# How a Two-Helix Binder Meets a Mussel Lectin

The target is C-type lectin 3 from the mussel Mytilus, and the sequence shown may be one domain of it. The binder is a 67-residue miniprotein that lays two helices over one patch of its surface. That patch has a greasy centre, made of Y27 and F40 with Y53, V56 and A57 from a target helix. Around it lie charged residues: R38, K42 and R44 are positive, and E49 is negative.

Target sequence: MSIATYSISLLVLSTLSVSLCQAGCPYTFKLHGDYCYRIFSKVRASWFEAKTYCNVAGGDLATIESKEEELYIESELRKEHGNVSAGTPENYWLDGSDILTEGEWRWMSEEGESRLITGYTRWAPGQPDNAGTQEHCLEIRYTFGVLWNDYQCQVQQNFICKSSNGFETGIIG

Starting binder sequence: QDLIELLLAIYAELRKLLSELSKIIASYDSKDDDSGGKAKEITEFAENIMKQLEEIFKAIIKAIEQQ

In the starting design, helix 1 supplies most of the contacts and helix 2 covers Y27, N55 and V56. Everything here, structures and rankings alike, comes from computation; nothing has been measured at the bench.

## Round 1: I4Q, L8I, Y11F and L14I

What happens when four helix 1 residues change together? The replacements are I to Q at position 4, L to I at 8, Y to F at 11 and L to I at 14. Binder I4 sits on the target's Y27, T28 and F40. L8 covers F40, V43, Y53 and V56, Y11 rests on T52, Y53 and V56, and L14 has no steady contact.

Result: the variant ranks worse, and the starting design remains the running best. The model settles on no reliable pose, so new contacts can't be read. Putting a polar Q among greasy neighbours is a likely cost, but the four changes can't be separated.

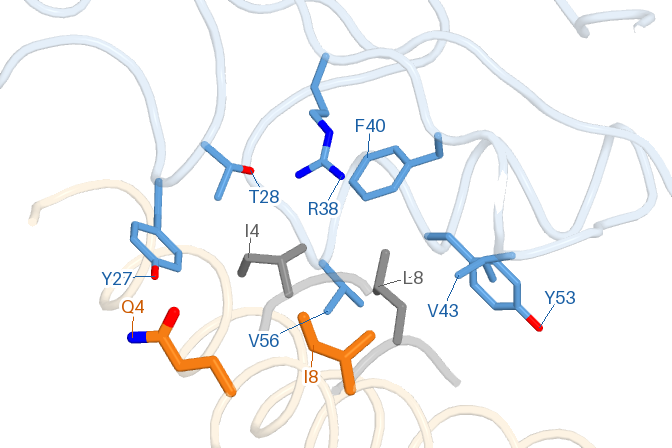
Binder replacements I4Q and L8I near target residues Y27, F40, Y53 and V56, laid onto the earlier pose, with old side chains gray, new ones orange and the target blue. In every panel, a dashed line is a polar contact in that particular model; the discussion ignores those that don't recur across predictions.

## Round 2: D2L, E5D, I64V and E65S

How much do the acids near R38 matter? D becomes L at position 2, E becomes D at 5, I becomes V at 64 and E becomes S at 65. Binder D2 and E5 both form salt bridges with the target's R38, and E5 also touches F40 and K42. On helix 2, I64 meets Y27, while E65 meets P26 and Y27.

Result: this is a poorer predicted binder, and nothing is carried forward. The complex is not placed with confidence. Losing the negative charge at position 2 may weaken the pull on R38, though any of the four could contribute.

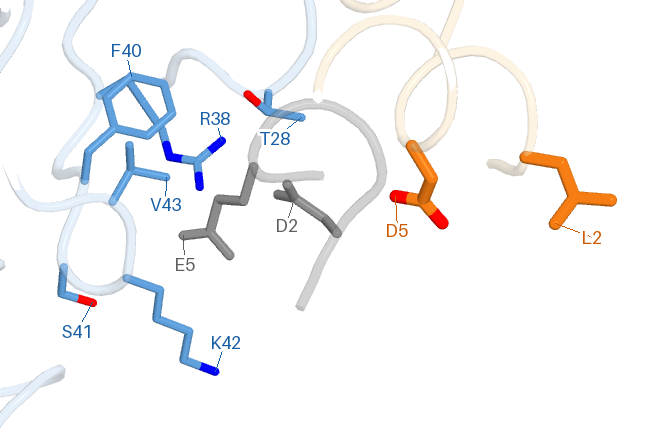
Binder replacements E5D and D2L near target residues R38, F40 and K42, laid onto the earlier pose.

## Round 3: E5R, A12D, R15P and E65L

Can the charge at position 5 be reversed? E becomes R there, alongside A to D at 12, R to P at 15 and E to L at 65. Binder E5 pairs with R38, A12 sits against the target's Y53, R15 makes only slight contact with T52 and Y53, and E65 lies on P26 and Y27.

Result: the variant ranks worse, so the running best is unchanged. No trustworthy pose emerges. An R at position 5 would probably be repelled by R38 and K42, but the other three changes may also do harm.

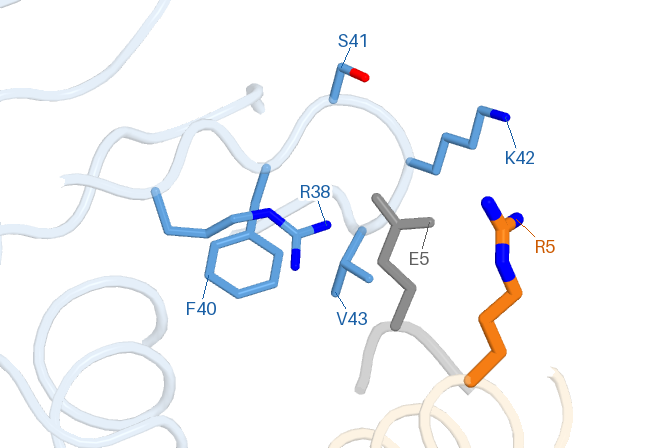
Binder replacement E5R near target residues R38, F40 and K42, laid onto the earlier pose.

## Round 4: L8R and E54D

Does the middle of helix 1 accept a charge? L becomes R at position 8, and E becomes D at 54. Binder L8 covers the target's F40, V43, Y53 and V56, while E54 on helix 2 makes light contact with N55 and V56.

Result: it is a poorer predicted binder, and both replacements are dropped. The pose is again uncertain. The likelier culprit is the positive charge set among greasy side chains, although E54D was not tested apart.

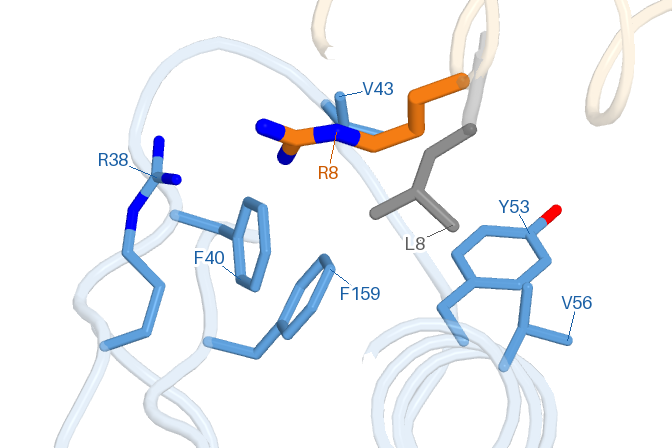
Binder replacement L8R near target residues F40, V43, Y53 and V56, laid onto the earlier pose.

## Round 5: L3I and Y11F

Is the hydroxyl of Y11 needed? Y becomes F at position 11, and L becomes I at 3. Binder Y11 rests on the target's T52, Y53 and V56; L3 has no steady contact.

Result: the pair ranks better and becomes the running best, so I3 and F11 are carried forward. F11 keeps all three of its neighbours, and I3 now reaches Y27. That added greasy contact may help, but the two changes share the credit.

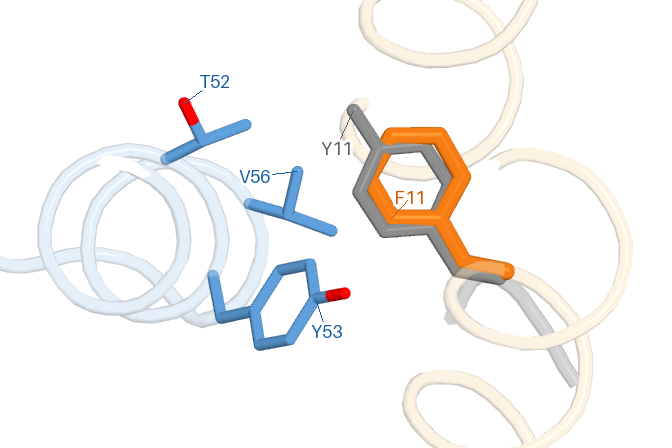
Binder replacement Y11F near target residues T52, Y53 and V56, with the old binder laid onto the new pose.

## Round 6: A12I and E65I

Would more greasy bulk help on both helices? A becomes I at position 12, and E becomes I at 65. Binder A12 sits against the target's Y53. The E65 side chain hydrogen-bonds to the backbone of Y27 and also lies against that residue.

Result: the variant ranks far worse, and the running best stands. Its pose can't be trusted. Isoleucine at 65 cannot make the side-chain hydrogen bond, which may be part of the loss; the larger residue at 12 may be another.

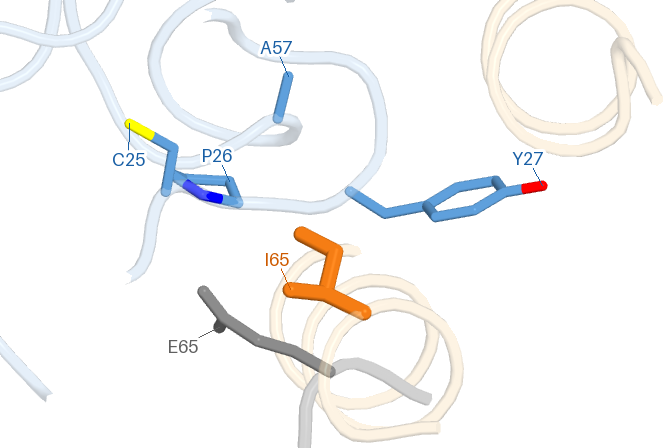
Binder replacement E65I near target residues C25, P26, Y27 and A57.

## Round 7: E5D, K16R and E65H

What do three fairly conservative changes do? E becomes D at position 5, K becomes R at 16 and E becomes H at 65. Binder E5 pairs with the target's R38 and touches F40 and K42, K16 has no steady contact, and E65 hydrogen-bonds to the Y27 backbone.

Result: it is a far poorer predicted binder, and none of the three is kept. With no dependable pose, the contacts don't explain the size of the drop. D and R preserve the charges they replace, so charge alone is no obvious answer.

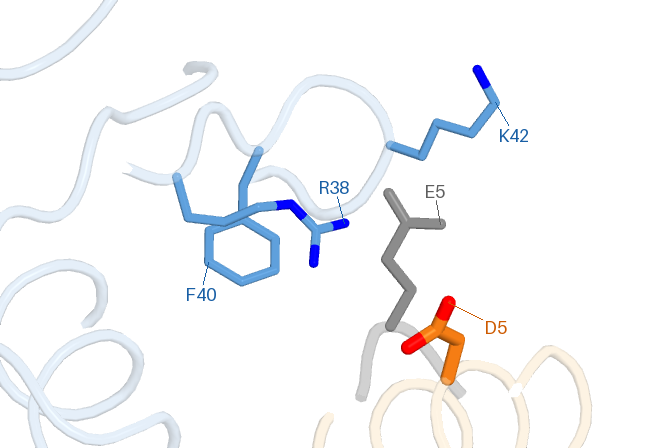
Binder replacement E5D near target residues R38, F40 and K42, laid onto the earlier pose.

## Round 8: E5L and A12F

Can position 5 go greasy? E becomes L there, and A becomes F at 12. Binder E5 forms its salt bridge with the target's R38, and A12 lies against Y53.

Result: the variant ranks far worse, leaving the running best in place. The modelled complex is unreliable. Leucine cannot pair with R38, a plausible reason, though the much larger side chain at 12 clouds the picture.

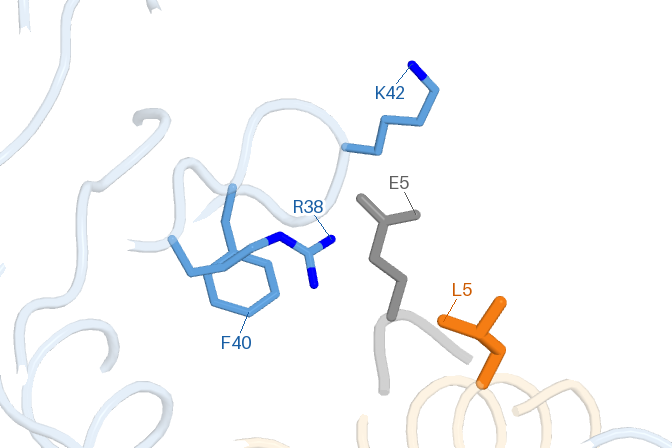
Binder replacement E5L near target residues R38, F40 and K42, laid onto the earlier pose.

## Round 9: Q1M, L6I and E65H

Can the edges of the interface do more? Q becomes M at position 1, L becomes I at 6 and E becomes H at 65. Binder Q1 and L6 have no steady contact with the target, while E65 hydrogen-bonds to the Y27 backbone.

Result: this ranks better, and M1, I6 and H65 join the running best. M1 now lies against K42, and H65 trades its hydrogen bond for contact with P26 and Y27. An aromatic ring beside Y27 may suit the site, but the gain belongs to the set; I6 still touches nothing steadily.

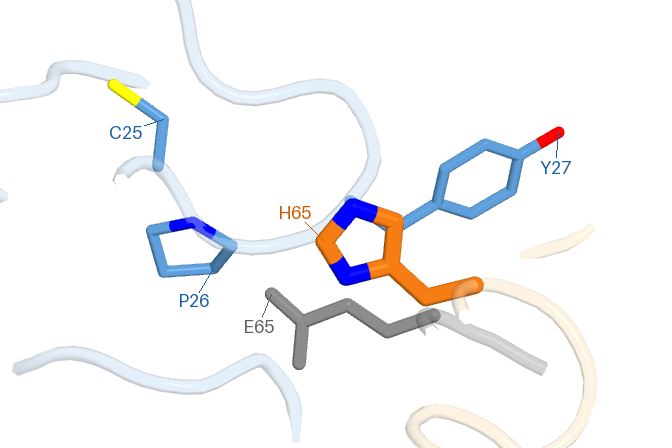
Binder replacement E65H near target residues C25, P26 and Y27.

## Round 10: I4L, L8I, R15H and K16R

Can helix 1 fit its surface differently? I becomes L at position 4, L becomes I at 8, R becomes H at 15 and K becomes R at 16. Binder I4 covers the target's Y27, T28 and F40, and L8 covers F40, V43, Y53 and V56. R15 makes faint contact with E49, T52 and Y53; K16 makes none that is steady.

Result: it is a better predicted binder, and all four replacements carry forward. L4 and I8 both reach A57, while R16 forms a salt bridge with E49 and a side-chain hydrogen bond to the R44 backbone. H15 still does little. The new charge pairing probably helps, but the round doesn't isolate it.

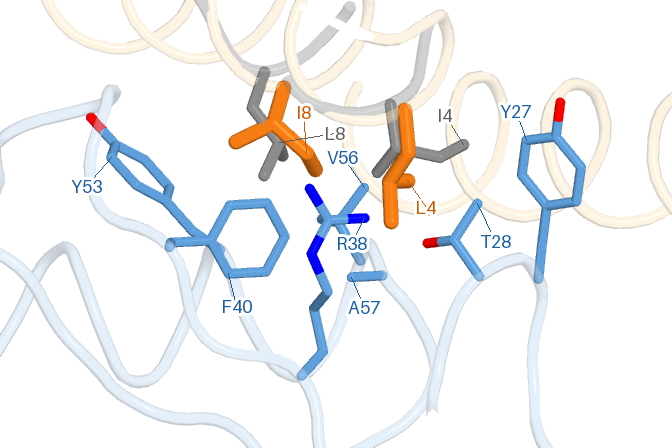
Binder replacements I4L and L8I near target residues Y27, F40, Y53, V56 and A57.

## Round 11: A12L, F57Y, I61R and H65W

How much change can helix 2 take? F becomes Y at position 57, I becomes R at 61 and H becomes W at 65, with A to L at 12 on helix 1. Binder A12 meets the target's Y53, F57 grazes V56, I61 covers Y27 and V56, and H65 meets P26 and Y27.

Result: the variant ranks far worse, and the running best holds. No firm pose is found. A charged R replacing I61 beside greasy residues is a reasonable suspect, among four.

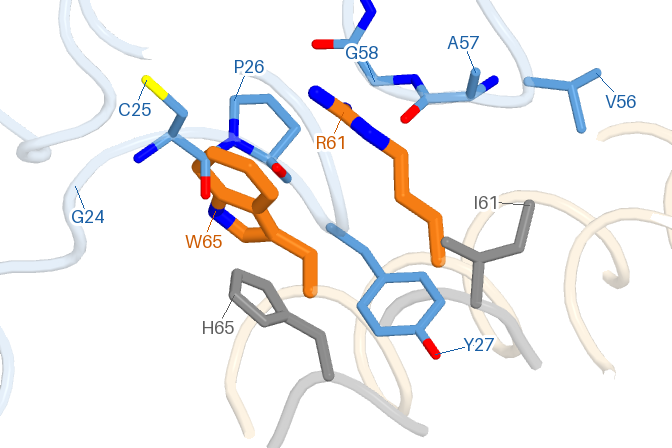
Binder replacements H65W and I61R near target residues P26, Y27, V56 and A57, laid onto the earlier pose.

## Round 12: A9L, I10G and I64P

What if the helices themselves are disturbed? A becomes L at position 9, I becomes G at 10 and I becomes P at 64. Binder A9 lightly touches the target's V43, I10 has no steady contact, and I64 lies on Y27.

Result: it is a far poorer predicted binder, and all three are discarded. The model commits to no pose. Glycine and proline both tend to destabilise helices, which may matter more here than any lost contact.

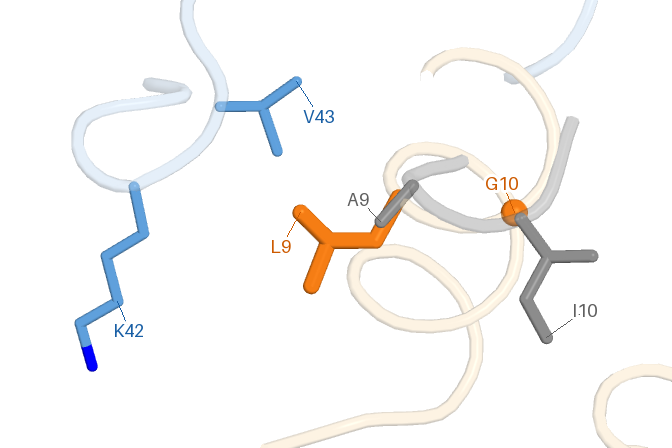
Binder replacements A9L and I10G near target residues K42 and V43.

## Round 13: I3V and K58T

Do a small trim and a lost charge matter? I becomes V at position 3, and K becomes T at 58. Binder I3 just reaches the target's Y27, while K58 lies along N55 and V56.

Result: the pair ranks far worse, so I3 and K58 stay. Here the pose is readable: V3 sits on Y27, but T58 has only slight contact with N55 and V56, and I61 loses Y27. R16 gains a hydrogen bond to Q156. The shorter T58 probably covers less surface, yet these shifts don't fully explain so large a fall.

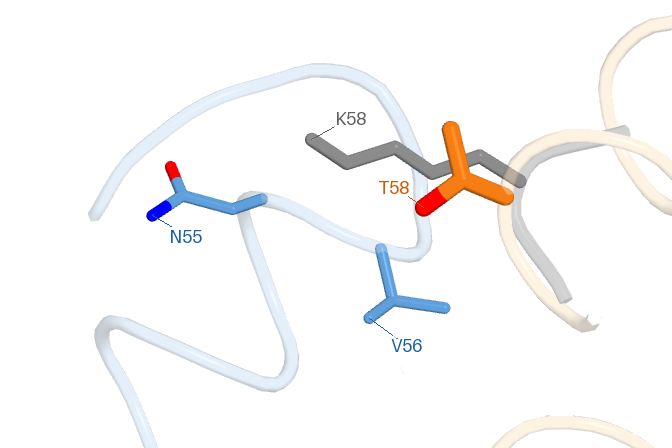
Binder replacement K58T near target residues N55 and V56.

## Round 14: M1A, L4I, R16Y and E54H

Can four contacting positions change at once? M becomes A at position 1, L becomes I at 4, R becomes Y at 16 and E becomes H at 54. Binder M1 lies on the target's K42, and L4 covers Y27, T28, F40 and A57. R16 pairs with E49 and bonds to the R44 backbone, while E54 meets T52 and V56.

Result: this ranks far worse, and the running best is untouched. The pose is not credible enough to read. Tyrosine has no positive charge to offer E49, a likely loss, but the blame can't be divided.

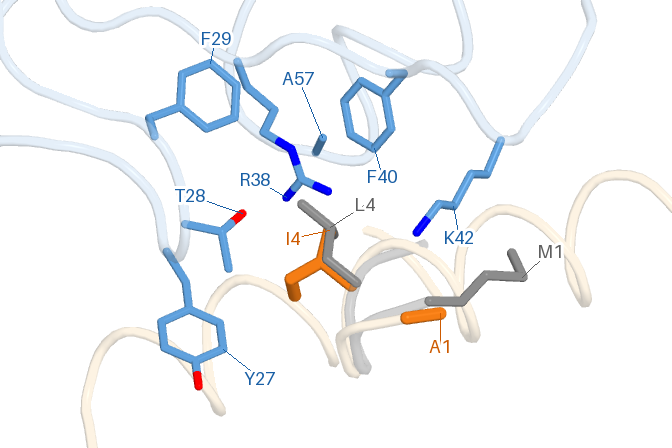
Binder replacements L4I and M1A near target residues Y27, F40, K42 and A57.

## Round 15: E5V, A9D and I64A

Can the acid move along helix 1? E becomes V at position 5 while A becomes D at 9, and I becomes A at 64. Binder E5 pairs with the target's R38, A9 brushes V43, and I64 lies on Y27.

Result: it is a far poorer predicted binder, and nothing is retained. The placement lacks confidence. Valine gives up the charge facing R38, and that may hurt, as may the smaller residue at 64.

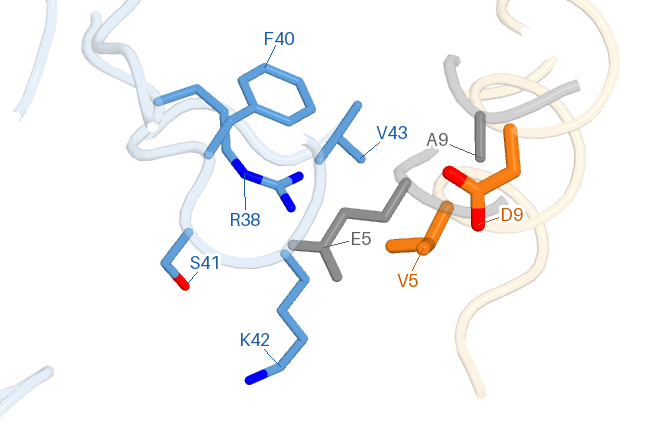
Binder replacements E5V and A9D near target residues R38, F40, K42 and V43, laid onto the earlier pose.

## Round 16: R16T

What is R16 worth by itself? The only replacement is R to T at position 16. Binder R16 forms a salt bridge with the target's E49 and a hydrogen bond to the R44 backbone.

Result: the variant ranks worse, and R16 stays. T16 only grazes E49 and Y53. With nothing else changed, the drop belongs to this replacement, probably because threonine is short and uncharged.

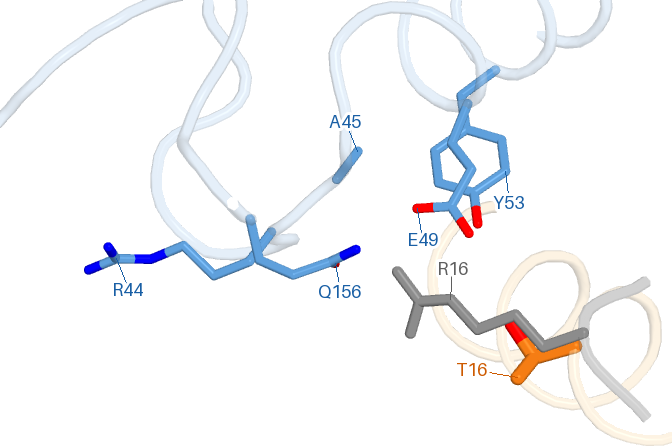
Binder replacement R16T near target residues R44, E49, Y53 and Q156.

## Round 17: I8F and F57Y

Is there room for a ring at position 8? I becomes F there, and F becomes Y at 57. Binder I8 covers the target's F40, Y53, V56 and A57; F57 has a slight contact with V56.

Result: the pair ranks far worse, and the running best keeps I8 and F57. No pose earns confidence. Phenylalanine may be too bulky for this spot, though the added hydroxyl at 57 can't be ruled out.

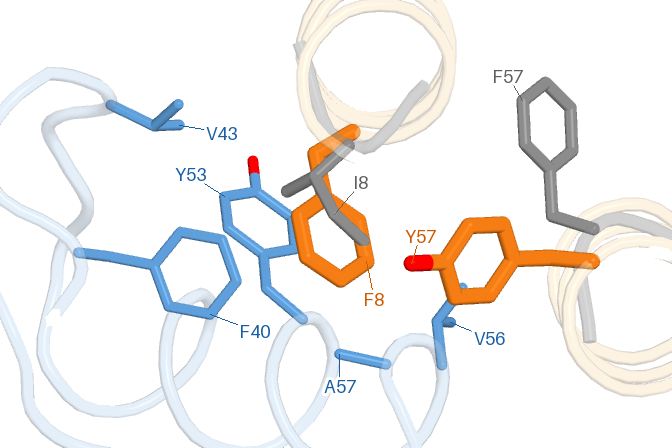
Binder replacements I8F and F57Y near target residues F40, Y53, V56 and A57, laid onto the earlier pose.

## Round 18: E5D

What does a shorter acid do when tested alone? E becomes D at position 5. Binder E5 pairs with the target's R38 and touches F40 and K42.

Result: it ranks better, and D5 enters the running best. The salt bridge to R38 and the contact with K42 remain, while the one with F40 goes. Perhaps the shorter side chain keeps its charge partner with less crowding. The same replacement was in two losing sets, so its effect may depend on the residues around it.

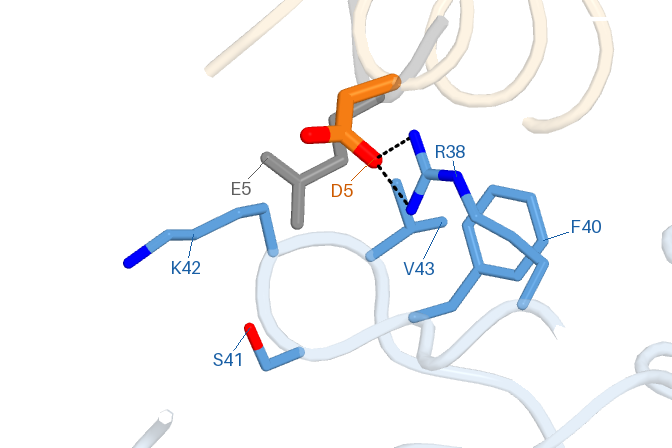
Binder replacement E5D near target residues R38, F40, K42 and V43.

## The design that stands at the end

The overall best is the Round 18 design, which ranks far better than the starting one.

Final binder sequence: MDILDILIAIFAELHRLLSELSKIIASYDSKDDDSGGKAKEITEFAENIMKQLEEIFKAIIKAIHQQ

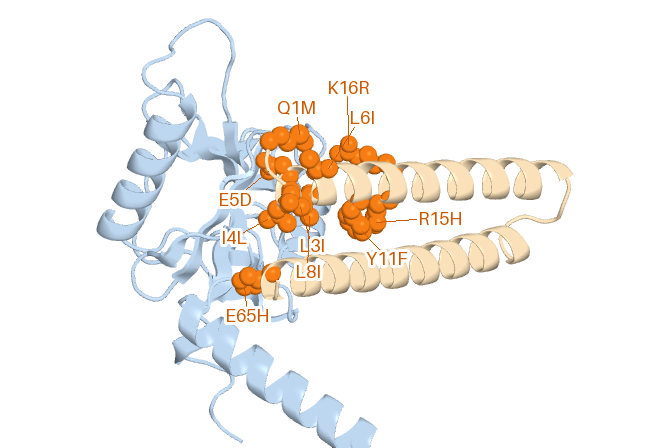
The whole final complex, with the target pale blue, the binder pale orange and the side chains that differ from the start shown as orange spheres.

## What this target wants from a binder

The predictions favor a greasy stripe on helix 1 facing the target's Y27, F40, Y53, V56 and A57. Positions 4, 8 and 11 carry it, with L, I and F in the final design. Q at 4 and R or F at 8 appear only in losing sets. Position 12, against Y53, seems best left as a small A: D, I, F and L all sit in sets that lose, though never alone.

Around that stripe, charge should match charge. Acids at positions 2 and 5 face R38, and every set that removes the acid at 5 ranks worse. D beats E there in the one clean test. An R at 16 answers E49, and its value is also shown by a single replacement.

On helix 2, the predictions favor I at 61 and 64 against Y27, and K at 58 along N55 and V56. Position 65 is less settled: H belongs to one losing set and one winning set, whereas S, L, I and W appear only in losing ones.

What to avoid, then, is a charge within the greasy stripe, a positive or greasy residue at position 5, and probably helix breakers such as proline and glycine. Most of these warnings come from replacements made together, so they are best treated as leads to test one at a time.